# A nanobody interface with uroporphyrin-III C-methyltransferase

Target, uroporphyrin-III C-methyltransferase (possibly a single domain): MKQNFKMKRIYETPDSDDGFRVLIDRLWPRGIKKEVAKVDLWMKEIAPSPELRKWFCHDPELFPQFRKNYLKELKEDPLHKEQVDILKQKVMEEPVTLLYAAKDQLHNHAIVLYEFLLEKN

Starting nanobody: QVQLQESGGGLVQAGGSLRLSCAASGFTSSIIAMGWYRQAPGKEREFVAAILSDGGTFYADSVKGRFTISRDNAKNTVYLQMNSLKPEDTAVYYCAALVREGDGITDYWGQGTQVTVSS

Predicted structure:
């Protein structure tokens, strides 16, 4: 079964092909109001824990360990696991677009989650 | 041993174009994503563009519409076509790759290539 997940910065114009739009940041992004963001679900609990986010602090040299720790949260923490299950169920119904605010569009939590969701079931 | 080799930097006039290349070698697993970062003197390294293995592309706001990232799958090489260059684009440009190795993803960086845009 082919899953249709996409990644997109929340500041980009919504597209009808986005399907179900899920914000995966713990904090609401600066500079965009909820009324115009067209977010279908703000999934705060899928985001890295506050402690992990503070430790990472946008340092690319910490990304390998950040990834390891975030994957551990996704796999082992009951709350993260519940959110993963919701996303995997939803993508069976329509495309799912993961929305994030990070300016670094490669070394961020979104790519870690995206890769995790695309692993074979 | 994974290595990233950038090329194509140089001096160019404002309004001009330049094409950077980054070739990846020495890996035994799949490349998940490749991208470009830049660092101007006295500034932090910033994201420029990335391409995922499925072809999805991402750009910093400052370069959208001017830069295009592309990939040659046969050569494991990524290109950054830079058009309408401005003096503000002057920086050392670094290639980065995320490579799946075993049950993990490893982050690799190139040595950097200088781009200088004269007014």
């Amino acid at each position: 079964m082919k899953q249709n997940f996409k990644m997109k910065r929340i500041y980009e114009t919504p597209d009808s092909d986005d399907g179900f739009r899920v914000l995966i940041d713990r904090l609401w992004p600066r500079g965009i109001k909820k009324e115009v963001a067209k977010v279908d679900l703000w999934m705060k609990e899928i985001a890295p824990s506050p402690e992990l986010r503070k430790w990472f602090c946008h340092d690319p040299e910490l990304f390998p360990q950040f990834r390891k720790n975030y994957l551990k949260e996704l796999k082992e923490d009951p709350l993260h696991k519940e959110q993963v299950d919701i996303l995997k169920q939803k993508v069976m119904e329509e495309p799912v677009t993961l929305l994030y605010a990070a300016k670094d569009q490669l070394h961020n939590h979104a790519i870690v989650l995206y890769e995790f969701l695309l692993e074979k079931n | 041993q994974v290595q990233l080799q950038e090329s194509g930097g140089g001096l160019v006039q404002a309004g001009g174009s330049l094409r950077l290349s980054c070739a990846a070698s020495g890996f035994t697993s799949s490349i998940i994503a490749m991208g470009w970062y830049r660092q101007a003197p006295g500034k932090e390294r910033e994201f420029v563009a990335a391409i995922l293995s499925d072809g999805g592309t991402f750009y910093a706001d400052s370069v959208k519409g001017r830069f295009t990232i592309s990939r040659d799958n046969a050569k494991n090489t990524v290109y950054l076509q830079m058009n309408s260059l401005k003096p503000e684009d002057t920086a050392v440009y670094y290639c980065a790759a995320l490579v799946r190795e075993g049950d993990g993803i490893t982050d690799y960086w190139g040595q950097g290539t200088q781009v200088t845009v004269s007014s």

The site combines a target loop, Lys103 to His107, with helical surfaces bearing Phe63, Pro64 and Arg67, and Ile111, Tyr114 and Glu115. Target Met7, Arg9 and Glu12 also contribute. The nanobody meets the loop largely through framework aromatics, while CDR2 lies against target Met7, Gln105 and Tyr114, and CDR3 reaches target Phe63, Arg67, His107 and Glu115.

All structures and outcomes described here are computed predictions, and binding has not been measured. Residues are numbered sequentially along each chain rather than by an antibody scheme. Each round mutates the running best, initially the starting nanobody, and is compared with it.

## CDR3 and the CDR2 contact with target Met7

Round 1 combines Arg100→Tyr and Gly104→Gln in CDR3, and predicted binding is much weaker. Binder Arg100 originally forms a salt bridge with target Glu115, despite lying near the like-charged target Arg67, which Gly104 only grazes. The variant cannot be placed reliably on the target. Loss of the charge pair or of glycine's flexibility could be responsible, and neither mutation is kept.

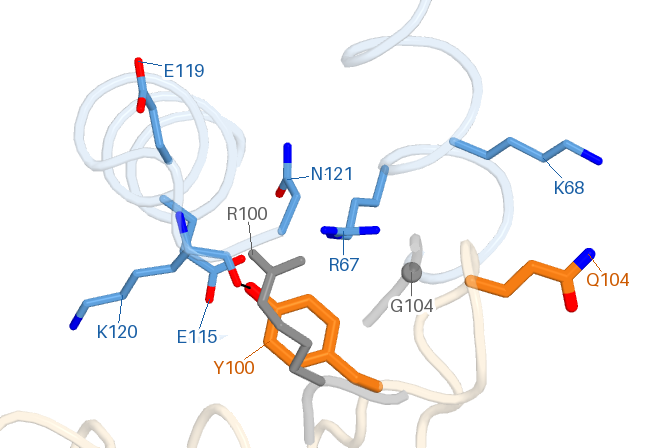
Arg100→Tyr and Gly104→Gln near target Arg67, Glu115 and Glu119, with old side chains in gray, new ones in orange and target residues in blue. These views use one predicted model apiece and draw its polar contacts as dashes; only those that persist from model to model count as bonds in the text.

In round 2, Asp107→Ser in CDR3 is predicted to be severely damaging. The aspartate rests against target His107 and hydrogen-bonds to it, whereas the serine variant has no dependable binding geometry. Serine may be too short, or too weak an acceptor, to replace the carboxylate. Asp107 stays.

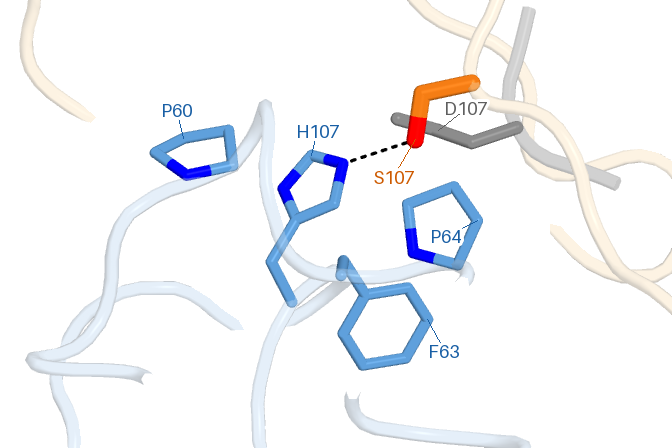
Asp107→Ser with target Pro60, Phe63, Pro64 and His107.

Round 3 introduces Phe58→Tyr in CDR2, which is computed to be strongly unfavorable. The phenyl ring lies against target Met7 and Gln105, and adding a hydroxyl leaves the nanobody's placement uncertain. This spot may poorly accommodate a longer side chain with a polar tip. The mutation is dropped.

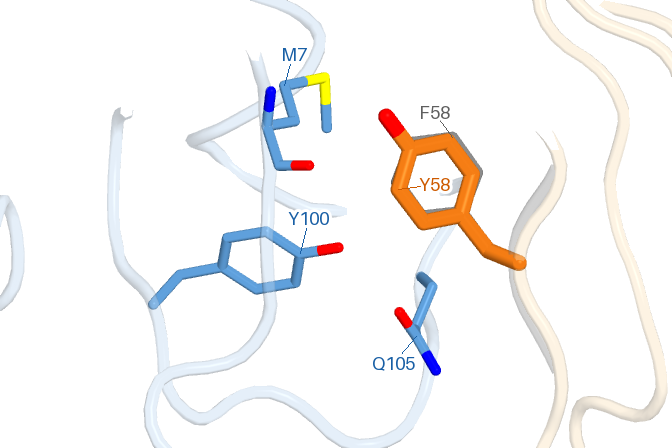
Phe58→Tyr, with the variant superposed on the earlier design's pose, beside target Met7, Tyr100 and Gln105.

Round 4 pairs Phe58→Thr with Gly104→Glu, giving weaker predicted binding. Threonine offers less nonpolar surface to target Met7 and Gln105, and glutamate replaces a flexible residue at the edge of target Arg67. With no trustworthy model of the complex, the cause remains open. The starting nanobody is still the running best.

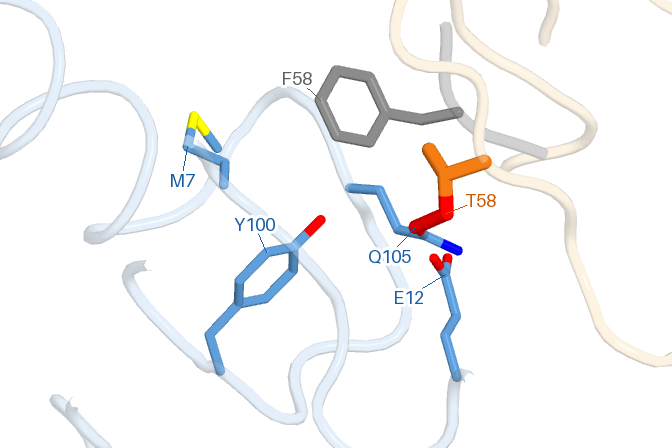
Phe58→Thr with target Met7, Glu12, Tyr100 and Gln105.

## The helical surfaces around target Arg67 and Tyr114

In round 5, Gly56→Leu in CDR2 and Ile105→Ser in CDR3 are together predicted to be advantageous. Gly56 has no persistent partner, while leucine supplies a nonpolar surface against target Tyr114. Ser105 preserves the isoleucine's contact with target Arg67, and the backbone of binder Gly104 gains a hydrogen bond to that arginine, perhaps because a smaller neighbor lets it approach.

Elsewhere, binder Ala50 meets target Gln105, binder Tyr59 loses its backbone hydrogen bond to the same residue, and binder Tyr37 loses its packing against target His107. This round cannot divide the credit between the mutations, and both are carried forward.

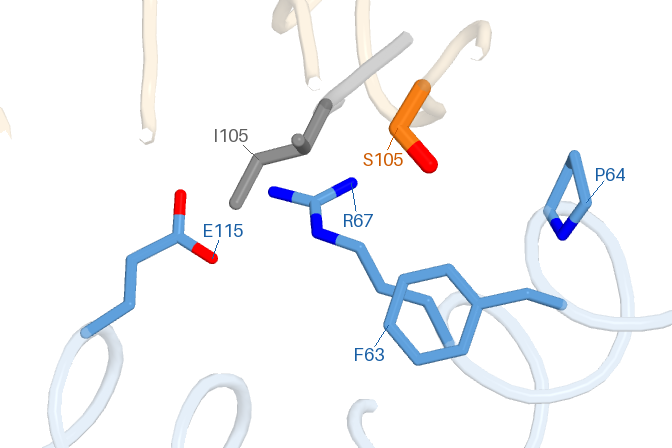
Ile105→Ser with target Phe63, Pro64, Arg67 and Glu115.

Round 6 adds Ala97→Phe and Thr106→Ala in CDR3, and predicted binding is much stronger. Direct contacts do not explain this. Ala97 only brushes target Leu106 and Phe97 has no consistent target partner, while position 106 goes from no stable contact to a glancing one with target Pro64.

The effect may instead come through the shape or seating of CDR3. Binder Tyr37 regains its packing against target His107, Ala50 shifts from target Gln105 to Leu106, and Phe58 reaches target Ile111. The pair joins the running best.

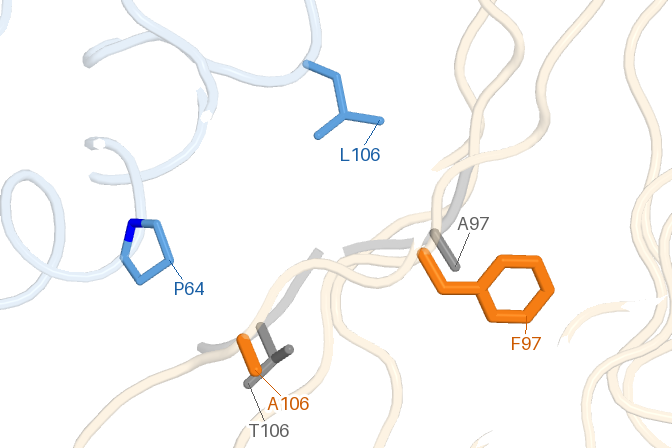
Ala97→Phe and Thr106→Ala with target Pro64 and Leu106.

Ile32→Tyr in CDR1, tested in round 7, is computed to be unfavorable. Isoleucine leans on target Arg67, whereas tyrosine hydrogen-bonds to it and lies against target Glu115. However, binder Leu98 leaves target Phe63, and salt bridges present in the running best disappear, from binder Arg100 to target Glu119 and from binder Asp103 to target Lys68. The larger ring appears to make its contacts at the expense of CDR3, and Ile32 is retained.

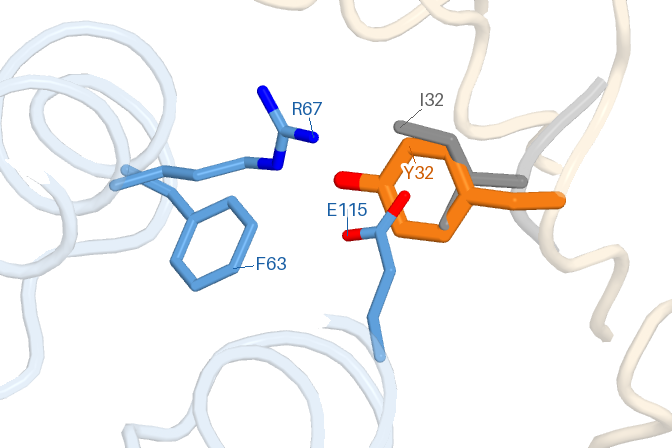
Ile32→Tyr with target Phe63, Arg67 and Glu115.

Round 8 makes the reversion Ser105→Ile, and predicted binding is far weaker. Isoleucine touches target Phe63 and Pro64 as well as Arg67, but binder Asp103 loses its salt bridge to target Lys68. This isolates the value of serine in the current background and suggests that bulk here disturbs the neighboring loop. Ser105 stays.

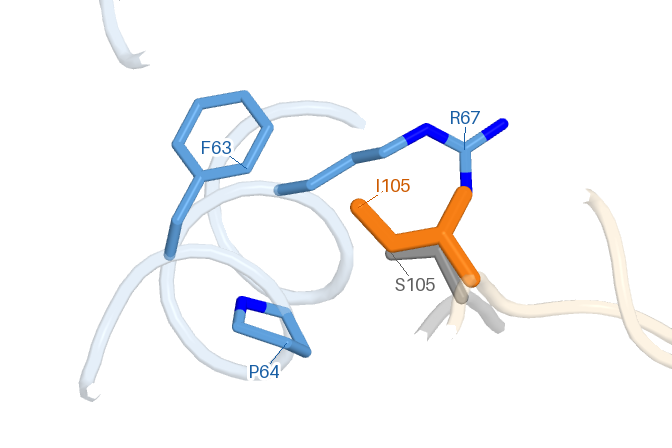
Ser105→Ile with target Phe63, Pro64 and Arg67.

## The Met7–Gln105 patch and the charged helical face of the target

In round 9, the CDR2 pair Phe58→Tyr and Tyr59→Phe is predicted to be highly damaging. Tyr58 keeps contact with target Met7 and hydrogen-bonds to its backbone, but gives up the phenylalanine's packing against target Gln105 and Ile111. The backbone hydrogen bond from Tyr59 to target Gln105, seen again in the running best, dwindles to a marginal contact with Phe59. The new hydrogen bond apparently fails to compensate, and the pair is discarded.

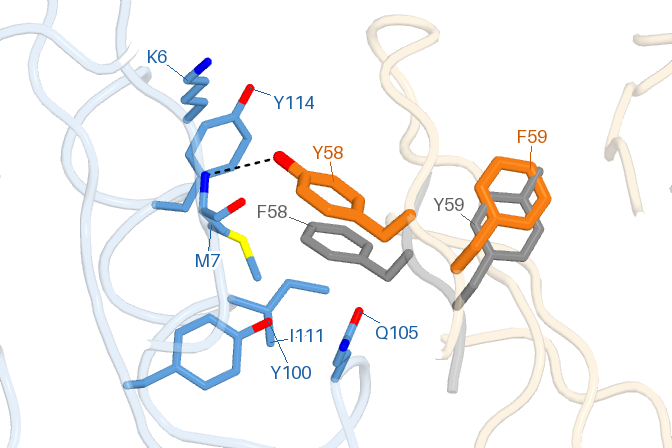
Phe58→Tyr and Tyr59→Phe with target Met7, Gln105, Ile111 and Tyr114.

Round 10 combines Ile32→Glu with Arg100→His and is computed to be very unfavorable. Position 32 exchanges packing against target Arg67 for a negative charge close to target Glu115. His100 hydrogen-bonds to target Arg67 but lacks the arginine's salt bridges to target Glu115 and Glu119. Both mutations plausibly worsen the charge match with this acidic patch, and neither is kept.

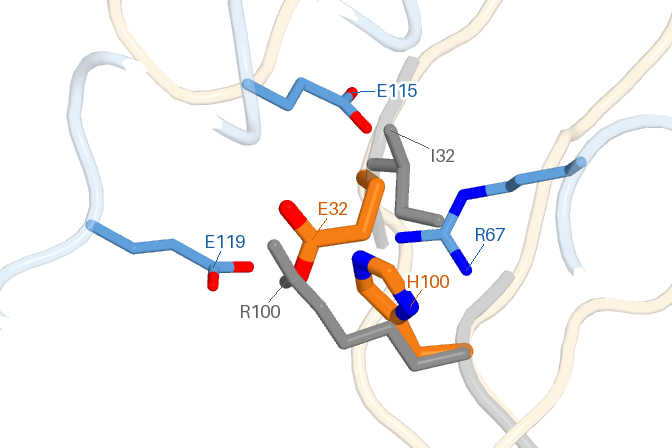
Arg100→His and Ile32→Glu with target Arg67, Glu115 and Glu119.

With Phe58→Leu in round 11, predicted binding is stronger. Leucine maintains contact with target Met7 and Gln105, though not Ile111. Binder Asp54 now also packs against target Tyr114, while Arg100 loses its bridge to target Glu119. A smaller side chain that remains hydrophobic may let CDR2 settle more comfortably. Leu58 enters the running best.

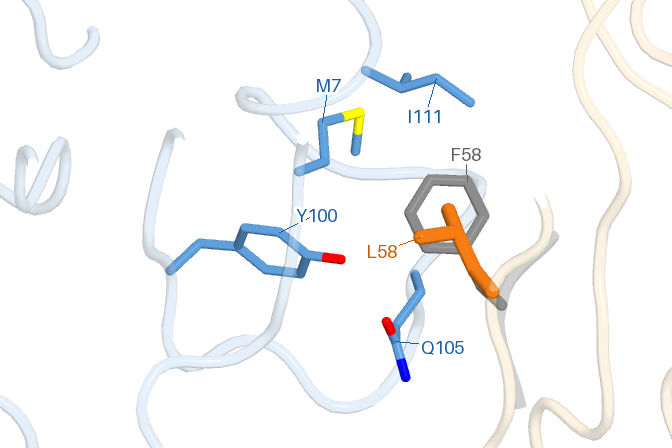
Phe58→Leu with target Met7, Tyr100, Gln105 and Ile111.

Round 12 applies Leu58→Phe and Ser105→Leu, a combination computed to be strongly unfavorable. Position 58 keeps the same target partners, Met7 and Gln105, while Leu105 extends beyond target Arg67 to Phe63 and Pro64. These contacts alone do not explain the decline, although both mutations remove residues favored in earlier single comparisons. The running best is unchanged.

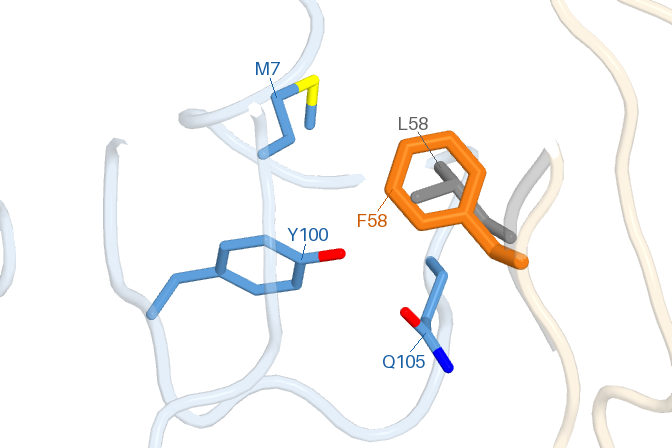
Leu58→Phe with target Met7, Tyr100 and Gln105.

In round 13, Leu58→Tyr with Ser105→Trp makes predicted binding much weaker. Tyr58 adds a hydrogen bond to the backbone of target Met7, and Trp105 spreads from target Arg67 across Phe63, Ile111, Val112 and Glu115. Binder Ala33 gains contact with target Leu106, and Arg100 again bridges to target Glu119.

CDR2, however, loses packing between Leu52 and target Ile111, Asp54 and target Tyr114, and Leu56 and target Met7. The bulky pair may lever that loop out of place, and it is not carried forward.

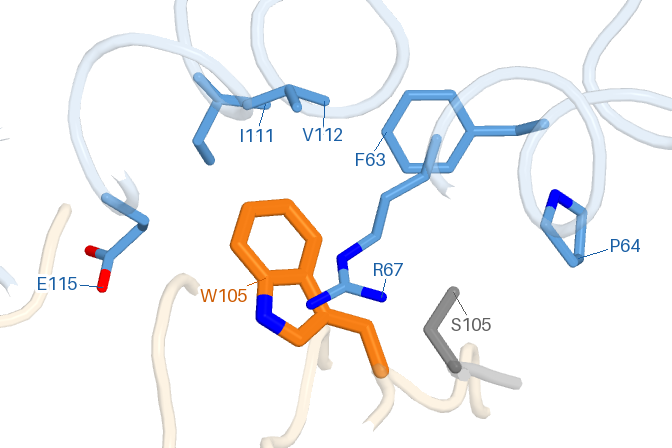
Ser105→Trp with target Phe63, Arg67, Ile111, Val112 and Glu115.

## CDR contacts along the target helices and loop

Round 14 joins Ala33→Trp in CDR1 to Ser105→Trp and is predicted to be severely damaging. In the running best, Ala33 just reaches target Leu106 and Ser105 rests against target Arg67. The variant has no reliable bound arrangement, so crowding by the indole rings is only a possible explanation. Both small residues stay.

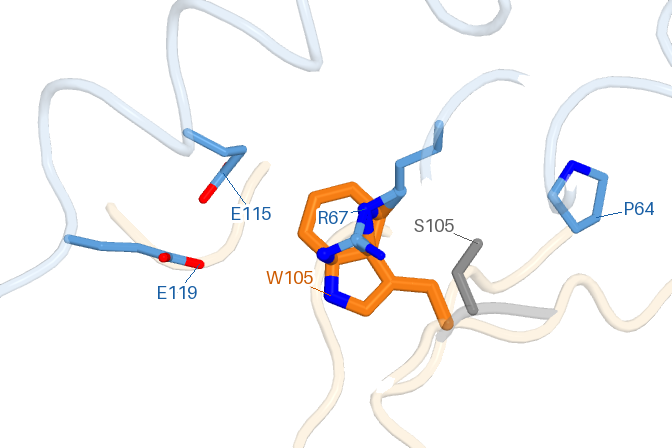
Ser105→Trp with target Pro64, Arg67, Glu115 and Glu119.

Asp54→Tyr in CDR2, in round 15, is computed to be unfavorable. Aspartate both hydrogen-bonds to and lies against target Tyr114, whereas tyrosine contacts target Leu118 instead. The new nonpolar contact seems a poor exchange for the specific polar one, and Asp54 is retained.

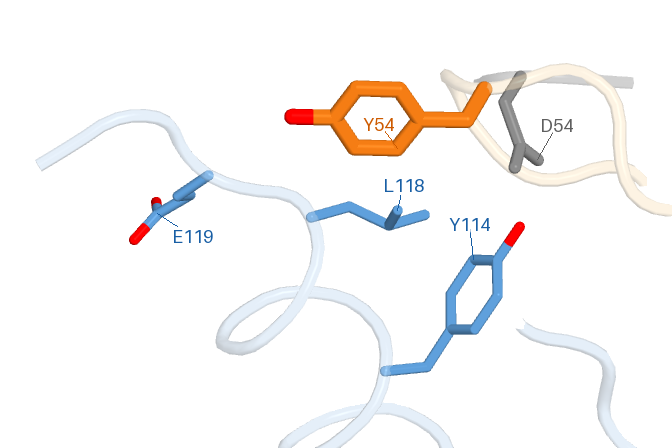
Asp54→Tyr with target Tyr114, Leu118 and Glu119.

Round 16 tests Ser105→Gln, and predicted binding is weaker. The side chain's contact moves from target Arg67 to Phe63. Binder Ala33 picks up target Leu106, but packing is lost between binder Leu98 and target Phe63, Phe47 and target Asp104, and Trp109 and target His107. Since glutamine is also polar, serine's advantage probably involves its small size. The mutation is dropped.

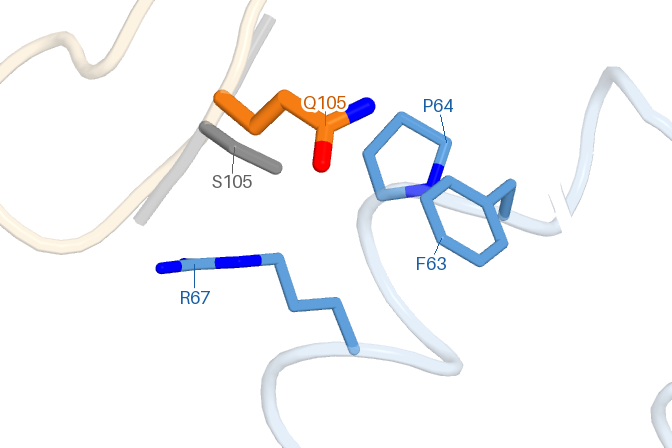
Ser105→Gln with target Phe63, Pro64 and Arg67.

In round 17, Tyr59→Asn in CDR2 is predicted to be tolerated, with essentially no change. Either residue makes the backbone hydrogen bond to target Gln105, which suggests that the ring contributes little. The running best keeps Tyr59.

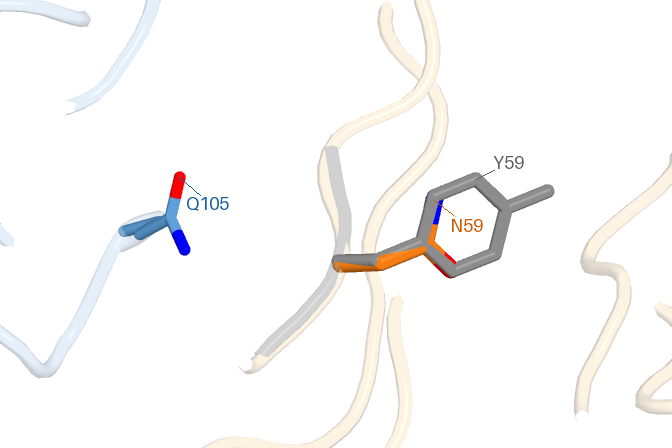
Tyr59→Asn beside target Gln105.

Round 18 introduces Ile32→Tyr into the Leu58 background, where it is computed to be unfavorable. Isoleucine now lies against target Glu115, and tyrosine adds target Ile111 to that contact. As in round 7, binder Leu98 parts from target Phe63, supporting the inference that a large ring here displaces CDR3. Ile32 remains.

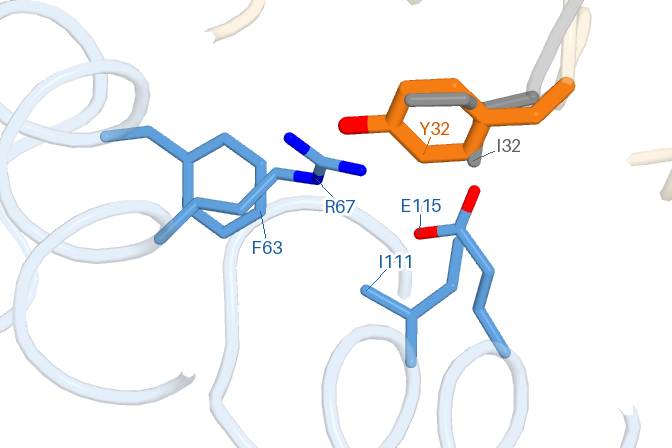
Ile32→Tyr with target Phe63, Arg67, Ile111 and Glu115.

## The whole interface

The best design overall comes from round 11 and carries Gly56→Leu, Phe58→Leu, Ala97→Phe, Ile105→Ser and Thr106→Ala. Its predicted binding is much stronger than that of the starting nanobody, and its interface is modelled with confidence.

Final nanobody: QVQLQESGGGLVQAGGSLRLSCAASGFTSSIIAMGWYRQAPGKEREFVAAILSDGLTLYADSVKGRFTISRDNAKNTVYLQMNSLKPEDTAVYYCAFLVREGDGSADYWGQGTQVTVSS

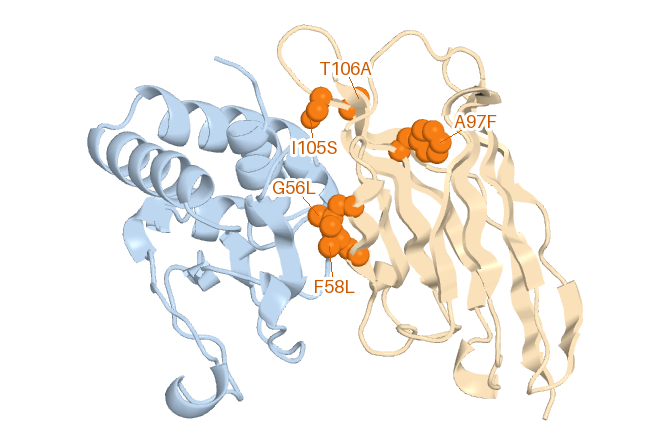
The whole final complex, with the target in pale blue, the binder in pale orange and side chains that differ from the start as orange spheres.

In the modelled complex, binder Tyr37, Phe47 and Trp109 hold the target loop from Asp104 to His107, while binder Asp61 and Lys64 pair with target Arg9 and Glu12. These framework positions are untested by mutation.

In CDR2, the predictions favor a medium-sized hydrophobic residue, Leu58, against target Met7 and Gln105, and a hydrogen-bonding Asp54 at target Tyr114. Leu56 adds nonpolar contact nearby, although its effect is not isolated, and position 59 accepts asparagine. In CDR3, they favor Asp107 at target His107, a small Ser105 beside target Arg67, and Phe97 with Ala106 as a pair. They are also consistent with keeping a positive Arg100 near target Glu115 and Leu98 against target Phe63.

The predictions disfavor tyrosine at binder positions 32, 54 and 58, and every larger residue tried in place of Ser105. Against this target, they tend to favor side chains that leave neighboring interactions intact over bulkier ones that add contacts of their own.